# Designing a minibinder against fungal GPN-loop GTPase 3

Target, fungal GPN-loop GTPase 3: MGRHCQLVMGPAGSGKSTFCATMMTHCQATKRRVHLVNLDPAAEHFEYEPTIDIRELITLEDVMDELGYGPNGGLIYCLEFLLNNLDWLEEEIGNYDDDYLIFDCPGQIELYTHFPIMRRICESLRLWNMSICGVYCLESQFMEDKSKYFSGVLSAMSAMVNLEIPHVNVMTKMDLVEGDYGNINKEEEEEDEKMEGETDEDEKERRRRRRRRRMEKALAKREVDRYLDPDPMLIADEAGKVEGLYGAASPSSMKFKALNQAIVQLIDDYSMVSFIPLNITDEDSVEYVLSSVDHAMQYGEDLEPKEPDDAVEYDDE

Starting binder: SELAEYQEKLRMAMLIIAGYFIQSLQEEEDEELKDRLLDMLEVALAEFRRLKAKVDRLEAEAAANQ

Predicted structure:
């Protein structure tokens, strides 16, 4: 008799749409009755057609054209219109009462900081007996752009604090990162091949190259793991890099520097944000993410989540 | 209760701080707007600290009355 949903969030470019499509595909393949709910009035294209779609109620384009709002104001208007017409959403959800719902939510940060709109939607879902988990997406390429990474961490924290629901953060598109590991492995295989006519000095050089590449692989993995589970020193370091963009001695740089330590302390005082990696080419990765979400909202109470780090490698022998 | 009320105010103050800070990070070219955002952030941090101090006192009073 459970009613369960995930609320999928993330900024533009976060892999939110890919996450939703991946979850839909996996749920359908495992015969879970699942439906996509679009709550983004500005959405354009879906790989899976939403079963419930806010665009049938109101669209950002119409609000901007007919009422003259800009994109951010228009978005707020659309979602406030939804809040004034929640009977529509309740009726639509009621058609799928025993099914699993995936909500594709707008990711604009204002919805999670300045406006209580998404919190009010969550409160209504709870009143309708929904078990809810928030899912915040950040794309793996953000790890290479310090400003986007720091902003993403703050945004994930803001969503978690504002909504006050069970919460999971996901780093999407990890196949791009794990492919980099694959290139290192290919180079290792090519270097391990002994060449015809190879001398003792050639073999020593080949061994030296192999050791260097093993060290590079270990360093690359450690760096990725730090961004998935950042410590306060990493967050402080990222904030320092953003501080440098203002230019030394400018009034903005001096104010940012004075505030930076307070902001880093604020992040440290509230639970640090960590990310579950998602590689859509790895079925175990997809299953682990879904199991983590299910556990957070107590879906299938008799089931324990899989944890790939513990269960797979230790118990084989 | 008074403690719950101030805990909610503290939470909202944190969210406002995050919003201004993220907005200041996104602004690249308008130095006057960026400076105003940082001024608003400084004011918001001062309010957060005031609320935190109030919450800390209320928590200490609740613990002493147990």
């Amino acid at each position: 008799m459970g009613r369960h949903c995930q609320l999928v969030m993330g900024p533009a470019g976060s892999g939110k749409s890919t996450f939703c499509a991946t979850m839909m595909t996996h749920c359908q393949a495992t015969k879970r009755r699942v439906h996509l709910v679009n709550l983004d009035p500005a959405a354009e294209h879906f790989e899976y057609e939403p079963t419930i779609d806010i665009r049938e109620l109101i669209t950002l384009e119409d609000v901007m054209d007919e009422l003259g709002y800009g994109p951010n104001g228009g978005l707020i208007y659309c979602l406030e219109f939804l809040l004034n017409n929640l009977d529509w959403l309740e009726e639509e959800i009621g058609n799928y009462d025993d099914d699993y719902l995936i909500f594709d939510c707008p990711g604009q940060i204002e919805l999670y900081t300045h406006f209580p709109i998404m919190r009010r939607i969550c409160e209504s879902l709870r009143l309708w007996n929904m078990s809810i988990c928030g899912v915040y997406c950040l794309e793996s390429q953000f790890m290479e752009d310090k400003s986007k990474y720091f902003s993403g961490v703050l945004s994930a924290m803001s969503a978690m604090v504002n909504l006050e629901i069970p919460h999971v953060n996901v780093m999407t598109k990890m196949d791009l990162v794990e492919g980099d590991y694959g290139n290192i492995n290919k180079e290792e295989e090519e270097e391990d091949e002994k060449m015809e006519g190879e001398t003792d000095e050639d073999e020593k050089e080949r061994r030296r190259r192999r050791r260097r590449r093993r060290m590079e692989k270990a360093l690359a993995k450690r760096e990725v793991d730090r961004y998935l589970d950042p410590d306060p020193m990493l967050i402080a370091d990222e904030a320092g890099k953003v501080e440098g963009l203002y230019g030394a001695a400018s009034p903005s740089s001096m104010k940012f520097k004075a505030l930076n330590q307070a902001i880093v302390q604020l992040i440290d005082d509230y639970s640090m944000v960590s990310f579950i990696p998602l590689n859509i080419t790895d079925e175990d990765s997809v299953e682990y993410v879904l199991s983590s979400v299910d556990h957070a909202m107590q879906y299938g109470e008799d089931l324990e989540p899989k944890e790939p780090d513990d269960a797979v490698e230790y118990d084989d022998e | 209760s008074e403690l719950a009320e101030y805990q909610e105010k503290l939470r909202m103050a944190m969210l406002i701080i995050a919003g201004y800070f993220i907005q200041s990070l996104q602004e690249e070219e308008d130095e006057e707007l960026k400076d105003r955002l940082l001024d608003m952030l400084e004011v918001a941090l001062a309010e957060f600290r005031r609320l935190k101090a109030k919450v800390d006192r209320l928590e200490a009073e609740a613990a002493a009355n147990q």

All structures and outcomes here are computed predictions, and none is a laboratory measurement.

## Round 1: F21I and S24H

The starting binder is the first template. On its first helix, Phe21 lies against target Phe150, Leu154, Phe256 and Ile263, while the backbone of binder Ser24 hydrogen-bonds to target Tyr246.

The pair is predicted to be very harmful. The variant cannot be placed reliably on the target, so no contacts show which substitution is responsible.

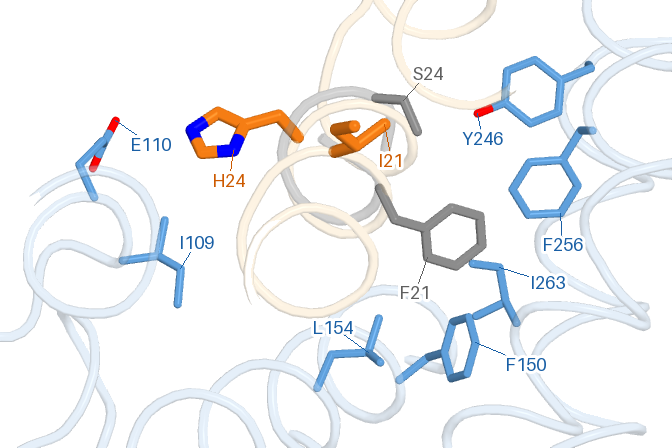
F21I and S24H overlaid on the template's pose, with old side chains gray, new ones orange and target residues blue, including Phe150, Leu154 and Tyr246. The close-ups each come from a single predicted structure, whose polar contacts are dashed; only those that persist from model to model count as bonds in the text.

## Round 2: L15V and K34R

Binder Leu15 touches target Thr113, Ser158, Val161 and Asn162. Lys34, on the binder's second helix, rests against target Tyr246.

These substitutions are predicted to be harmful, and the template stays. The variant's placement is uncertain. Valine may be too short to fill leucine's space, but the arginine could also contribute.

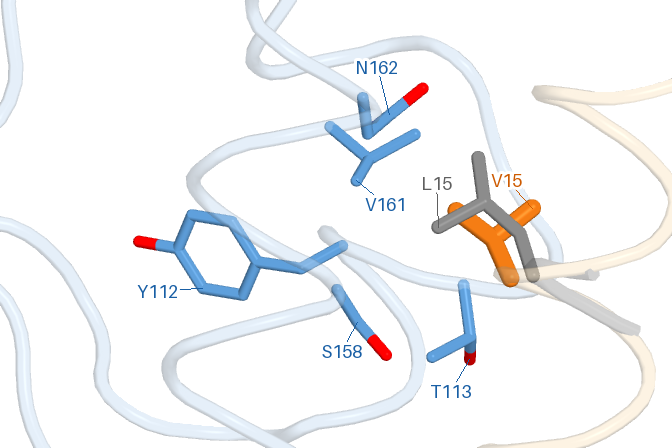
L15V beside target Thr113, Ser158, Val161 and Asn162.

## Round 3: I17L and F48Y

Ile17 and Phe48, one on each binder helix, both touch target Leu266.

The change is predicted to be very helpful, and this variant becomes the template. Both new residues keep that contact, and binder Tyr48 also meets target Tyr270 and hydrogen-bonds to target Asp269. A ring tipped with a hydroxyl probably suits this boundary between nonpolar and charged surface, although the leucine may share the credit.

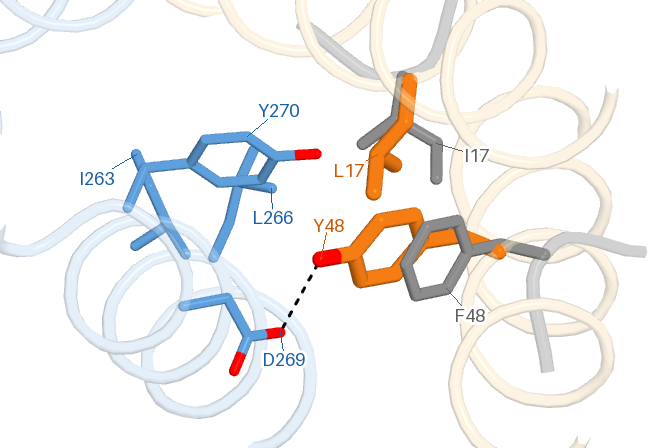
I17L and F48Y near target Leu266, Asp269 and Tyr270.

## Round 4: I22S and R49E

Binder Ile22 nestles among target Ile109, Leu154 and Ser155, and binder Arg49 hydrogen-bonds to target Gln265.

The predicted effect is harmful. Binder Ser22 hydrogen-bonds to target Ser151 and Ser155 but gives up the nonpolar contacts, while binder Glu49 has no steady partner. The new bonds may not repay the lost packing, since polar groups must shed water to form them.

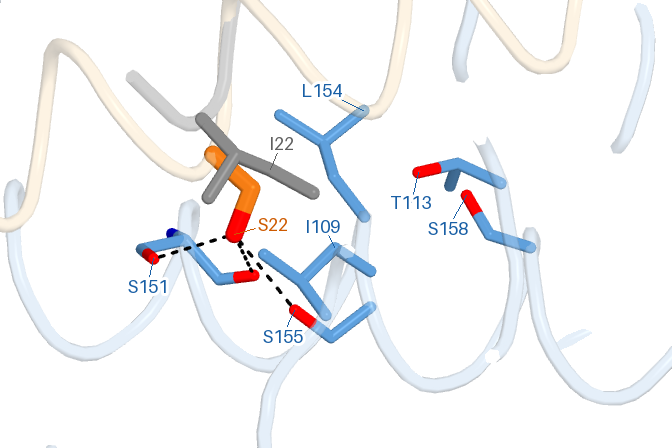
I22S among target Ile109, Ser151, Leu154 and Ser155.

## Round 5: L38Y and L41Y

On the binder's second helix, Leu38 contacts target Tyr246, Lys255, Phe256 and Leu259. Binder Leu41 also touches target Leu259.

Two tyrosines here are predicted to be very harmful. Most of those contacts survive, and binder Tyr38 even hydrogen-bonds to the backbone of target Phe256. However, binder Phe21 loses target Tyr246, Ala262 and Leu266, suggesting that the bulky rings shift how the helices sit.

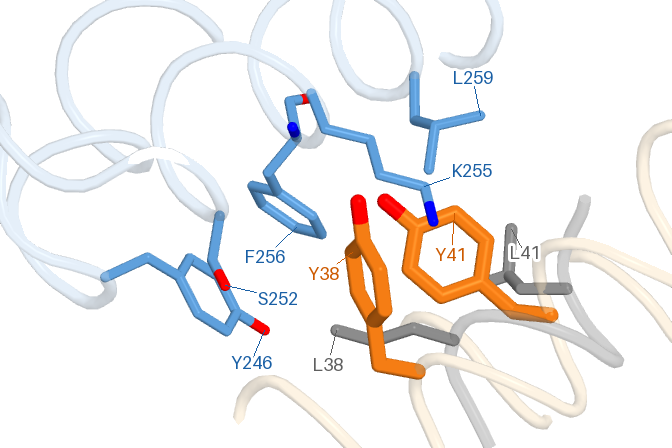
L38Y and L41Y facing target Lys255, Phe256 and Leu259.

## Round 6: E8A and L45Q

Binder Glu8 lies near the like charge of target Glu164, and binder Leu45 touches target Ala262.

This pair is predicted to be harmless but brings no gain, so the template stands. Binder Ala8 makes no lasting contact, and Gln45 keeps the leucine's partner. Any repulsion removed is probably minor.

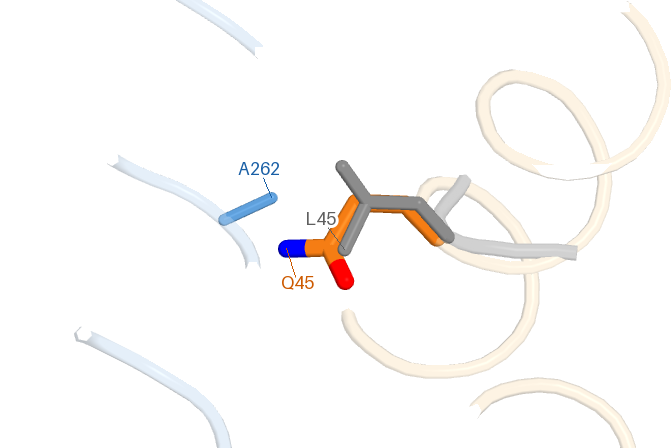
L45Q next to target Ala262.

## Round 7: F21I and S24Y

In the current template, Phe21 touches target Leu154, Tyr246, Ala262, Ile263 and Leu266. Binder Ser24 hydrogen-bonds to target Tyr246.

Together the substitutions are predicted to be helpful, and both enter the template. Binder Ile21 fits against target Leu154, Leu259, Ala262 and Ile263, and binder Tyr24 also covers target Leu259. Nearby, binder Leu25 trades target Leu245 and Tyr246 for Ser147 and Phe150.

Better nonpolar packing around target Leu259 may explain the gain. F21I also appears in round 1, so its effect seems to depend on its partner at position 24, on the substitutions from round 3, or on both.

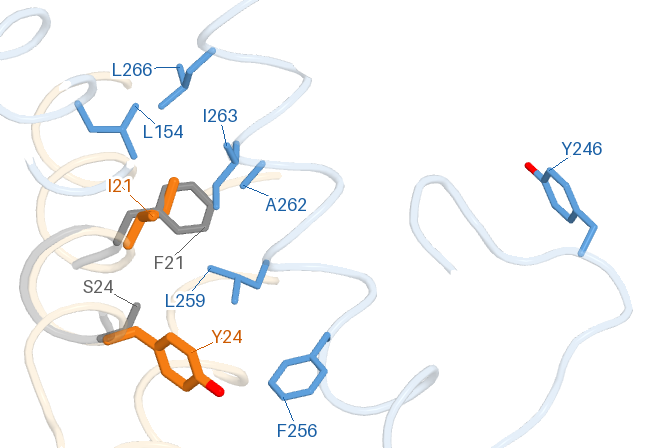
F21I and S24Y with target Leu154, Tyr246, Leu259 and Ile263.

## Round 8: I21M and L41Y

Binder Ile21 occupies the patch formed by target Leu154, Leu259, Ala262 and Ile263, while binder Leu41 meets target Ala258 and Leu259.

The prediction is that this change is harmful. Binder Met21 exchanges target Leu259 for Leu266, and binder Tyr41 loses target Ala258 while hydrogen-bonding to the backbone of target Leu259. Both variants carrying L41Y fare poorly, hinting that the ring fits badly, though it is never tested alone.

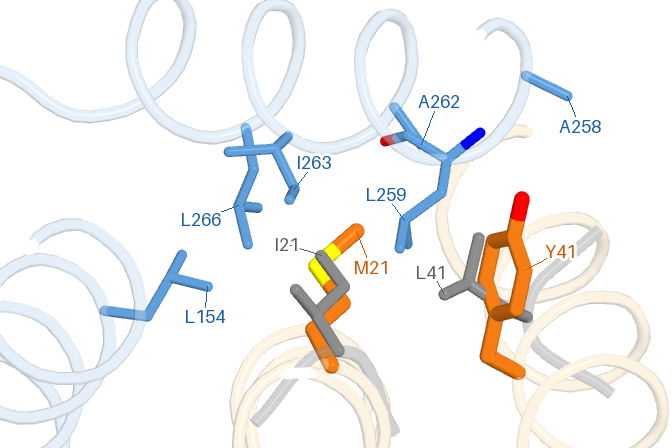
I21M and L41Y near target Leu154, Ala258, Leu259 and Leu266.

## Round 9: Y24I and D35K

Binder Tyr24 leans on target Leu259, and binder Asp35 only grazes target Lys255.

Replacing both is predicted to be harmless, leaving the template unchanged. Binder Ile24 still reaches target Leu259, while binder Lys35 has no stable contact. Position 24 apparently can do its job without an aromatic ring.

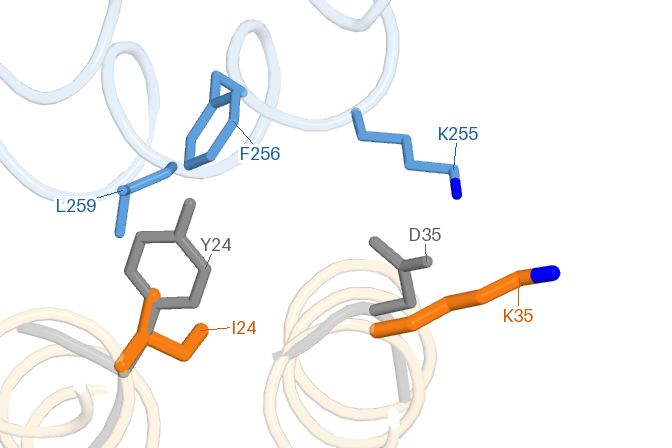
Y24I and D35K with target Lys255, Phe256 and Leu259.

## Round 10: L10F and I21A

Binder Leu10 has no steady partner, whereas binder Ile21 contacts target Leu154, Leu259, Ala262 and Ile263.

The pair comes out as harmless in the prediction and is not carried forward. Binder Phe10 brushes target Tyr270, and binder Ala21 only just reaches target Leu154 and Leu259. New hydrogen bonds from binder Arg11 to the target backbone might compensate, but the contacts do not clearly explain this tolerance.

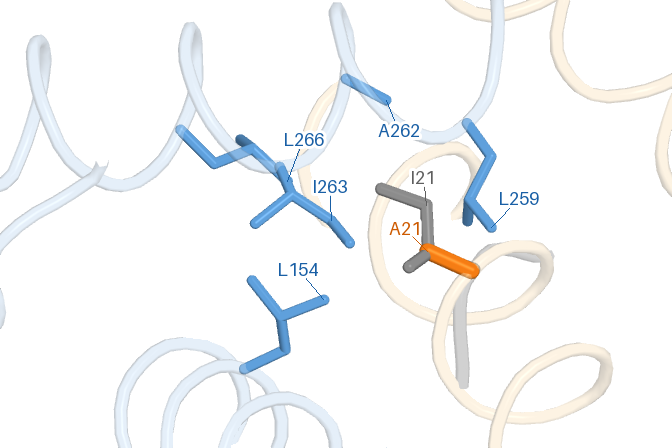
I21A opposite target Leu154, Leu259, Ala262 and Ile263.

## Round 11: A18S and R49S

Binder Ala18 lightly touches target Ser158 and Leu266, and binder Arg49 hydrogen-bonds to target Gln265.

The two serines are predicted to be neutral, so the template is kept. Binder Ser18 gains a hydrogen bond to target Ser158, and binder Ser49 preserves the one to target Gln265. The added bond probably does little more than replace one with water.

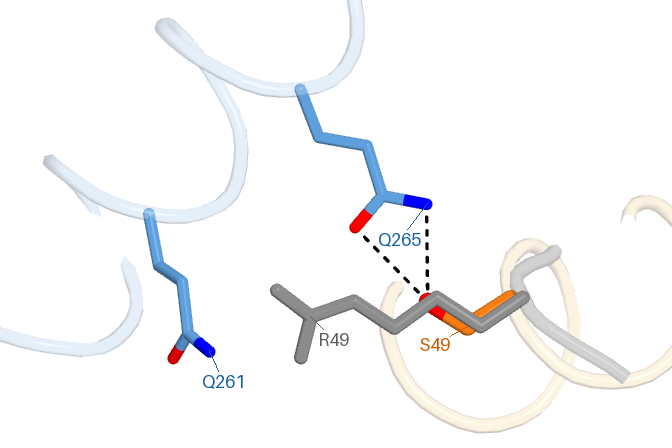
R49S beside target Gln261 and Gln265.

## Round 12: L17R and Q26K

Binder Leu17 sits against target Ala262 and Leu266, while binder Gln26 hydrogen-bonds to target Ser151.

Here the predicted effect is very harmful. Binder Arg17 keeps only target Leu266, and binder Lys26 loses the hydrogen bond, merely skimming target Ile109 and Ser151. Placing a charge against nonpolar surface is a likely cost, although the two substitutions cannot be separated.

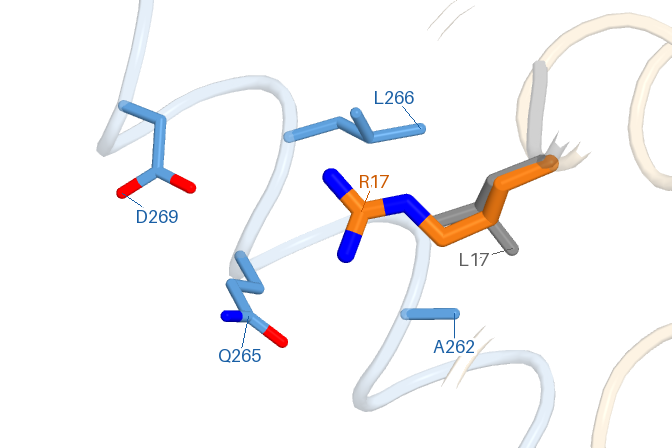
L17R near target Ala262, Gln265, Leu266 and Asp269.

## Round 13: M14I and L45H

Binder Met14 reaches target Met157, Val161 and Tyr270. Binder Leu45 lies along target Gln261, Ala262 and Gln265.

This combination is predicted to be harmful. Binder Ile14 loses target Met157, while binder His45 keeps its neighbors and hydrogen-bonds to target Gln265. The shorter, branched isoleucine may lack methionine's reach, though a cost from histidine remains possible.

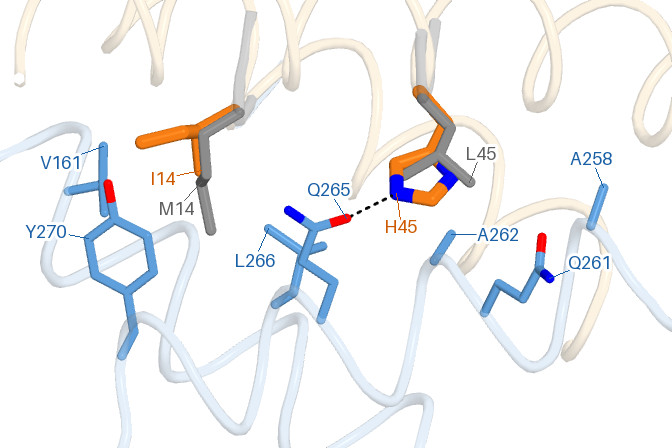
M14I and L45H with target Val161, Gln261, Gln265 and Tyr270.

## Round 14: L17M and Y24V

Binder Leu17 contacts target Ala262 and Leu266, and binder Tyr24 covers target Leu259.

The swap is predicted to be harmless, and the template holds. The binder's Met17 and Val24 retain the same partners, suggesting that nonpolar character matters more here than exact shape.

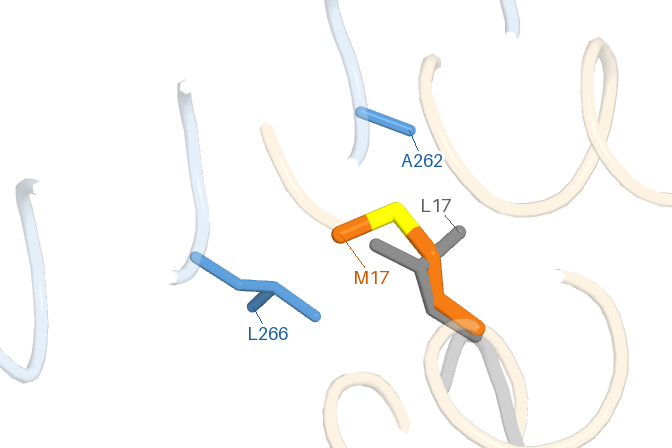
L17M against target Ala262 and Leu266.

## Round 15: I22M and Y48H

Binder Ile22 touches target Leu154 and Ser155. Binder Tyr48 lies across target Gln265, Leu266 and Asp269, hydrogen-bonding to the aspartate.

The prediction marks this pair as very harmful. Binder Met22 keeps its partners and adds target Ile109, but binder His48 retains only target Leu266. Losing tyrosine's reach and hydrogen bond is a plausible cause, though methionine may contribute.

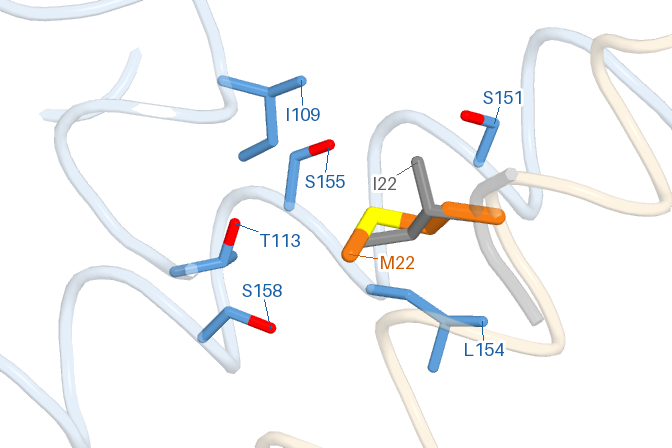
I22M among target Ile109, Leu154 and Ser155.

## Round 16: I21V and E42D

Binder Ile21 meets target Leu154, Leu259, Ala262 and Ile263, and binder Glu42 touches target Ala258.

Shortening both side chains is predicted to be harmless, without improving on the template. Binder Val21 loses only target Ala262, and binder Asp42 keeps its contact, so enough packing probably remains.

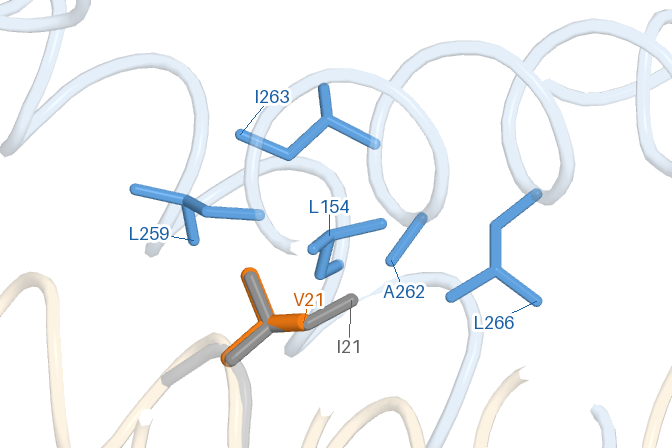
I21V facing target Leu154, Leu259, Ala262 and Ile263.

## What the target wants from a binder

The best design comes from round 7 and carries I17L, F21I, S24Y and F48Y. It is predicted to be far better than the start, with a confidently modelled interface.

Final binder: SELAEYQEKLRMAMLILAGYIIQYLQEEEDEELKDRLLDMLEVALAEYRRLKAKVDRLEAEAAANQ

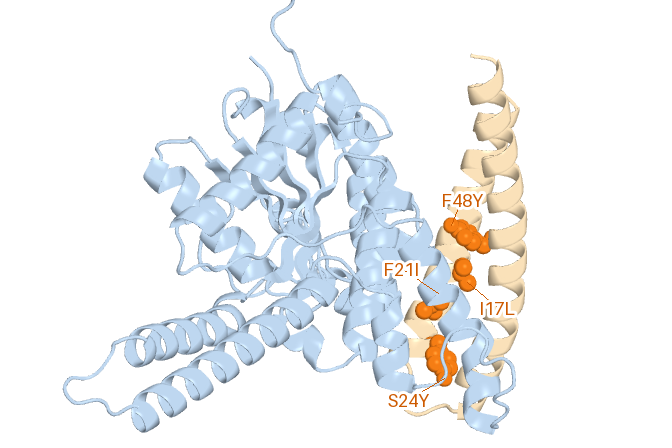
The final complex, with the target pale blue, the binder pale orange and the side chains changed by I17L, F21I, S24Y and F48Y as orange spheres.

The predictions favor a largely nonpolar face on two binder helices, covering target Leu154, Met157, Val161, Leu259, Ala262, Ile263 and Leu266. Because the substitutions come in pairs, preferences at single positions are inferences.

On the binder's first helix, they favor methionine at 14, leucine at 15, leucine or methionine at 17, and isoleucine at 22. Position 21 accepts isoleucine, valine or even alanine, and position 24 accepts tyrosine, isoleucine or valine. On the second helix, they favor leucines at 38 and 41, and tyrosine at 48 to link target Leu266 and Asp269. Binder positions 8, 10, 35 and 42 appear more forgiving.

The predictions argue against a charge at 17, serine at 22, shorter side chains at 14 and 15, bulky rings at 38 and 41, and histidine at 24 or 48. Hydrogen bonds seem most useful when they add to nonpolar packing that stays intact.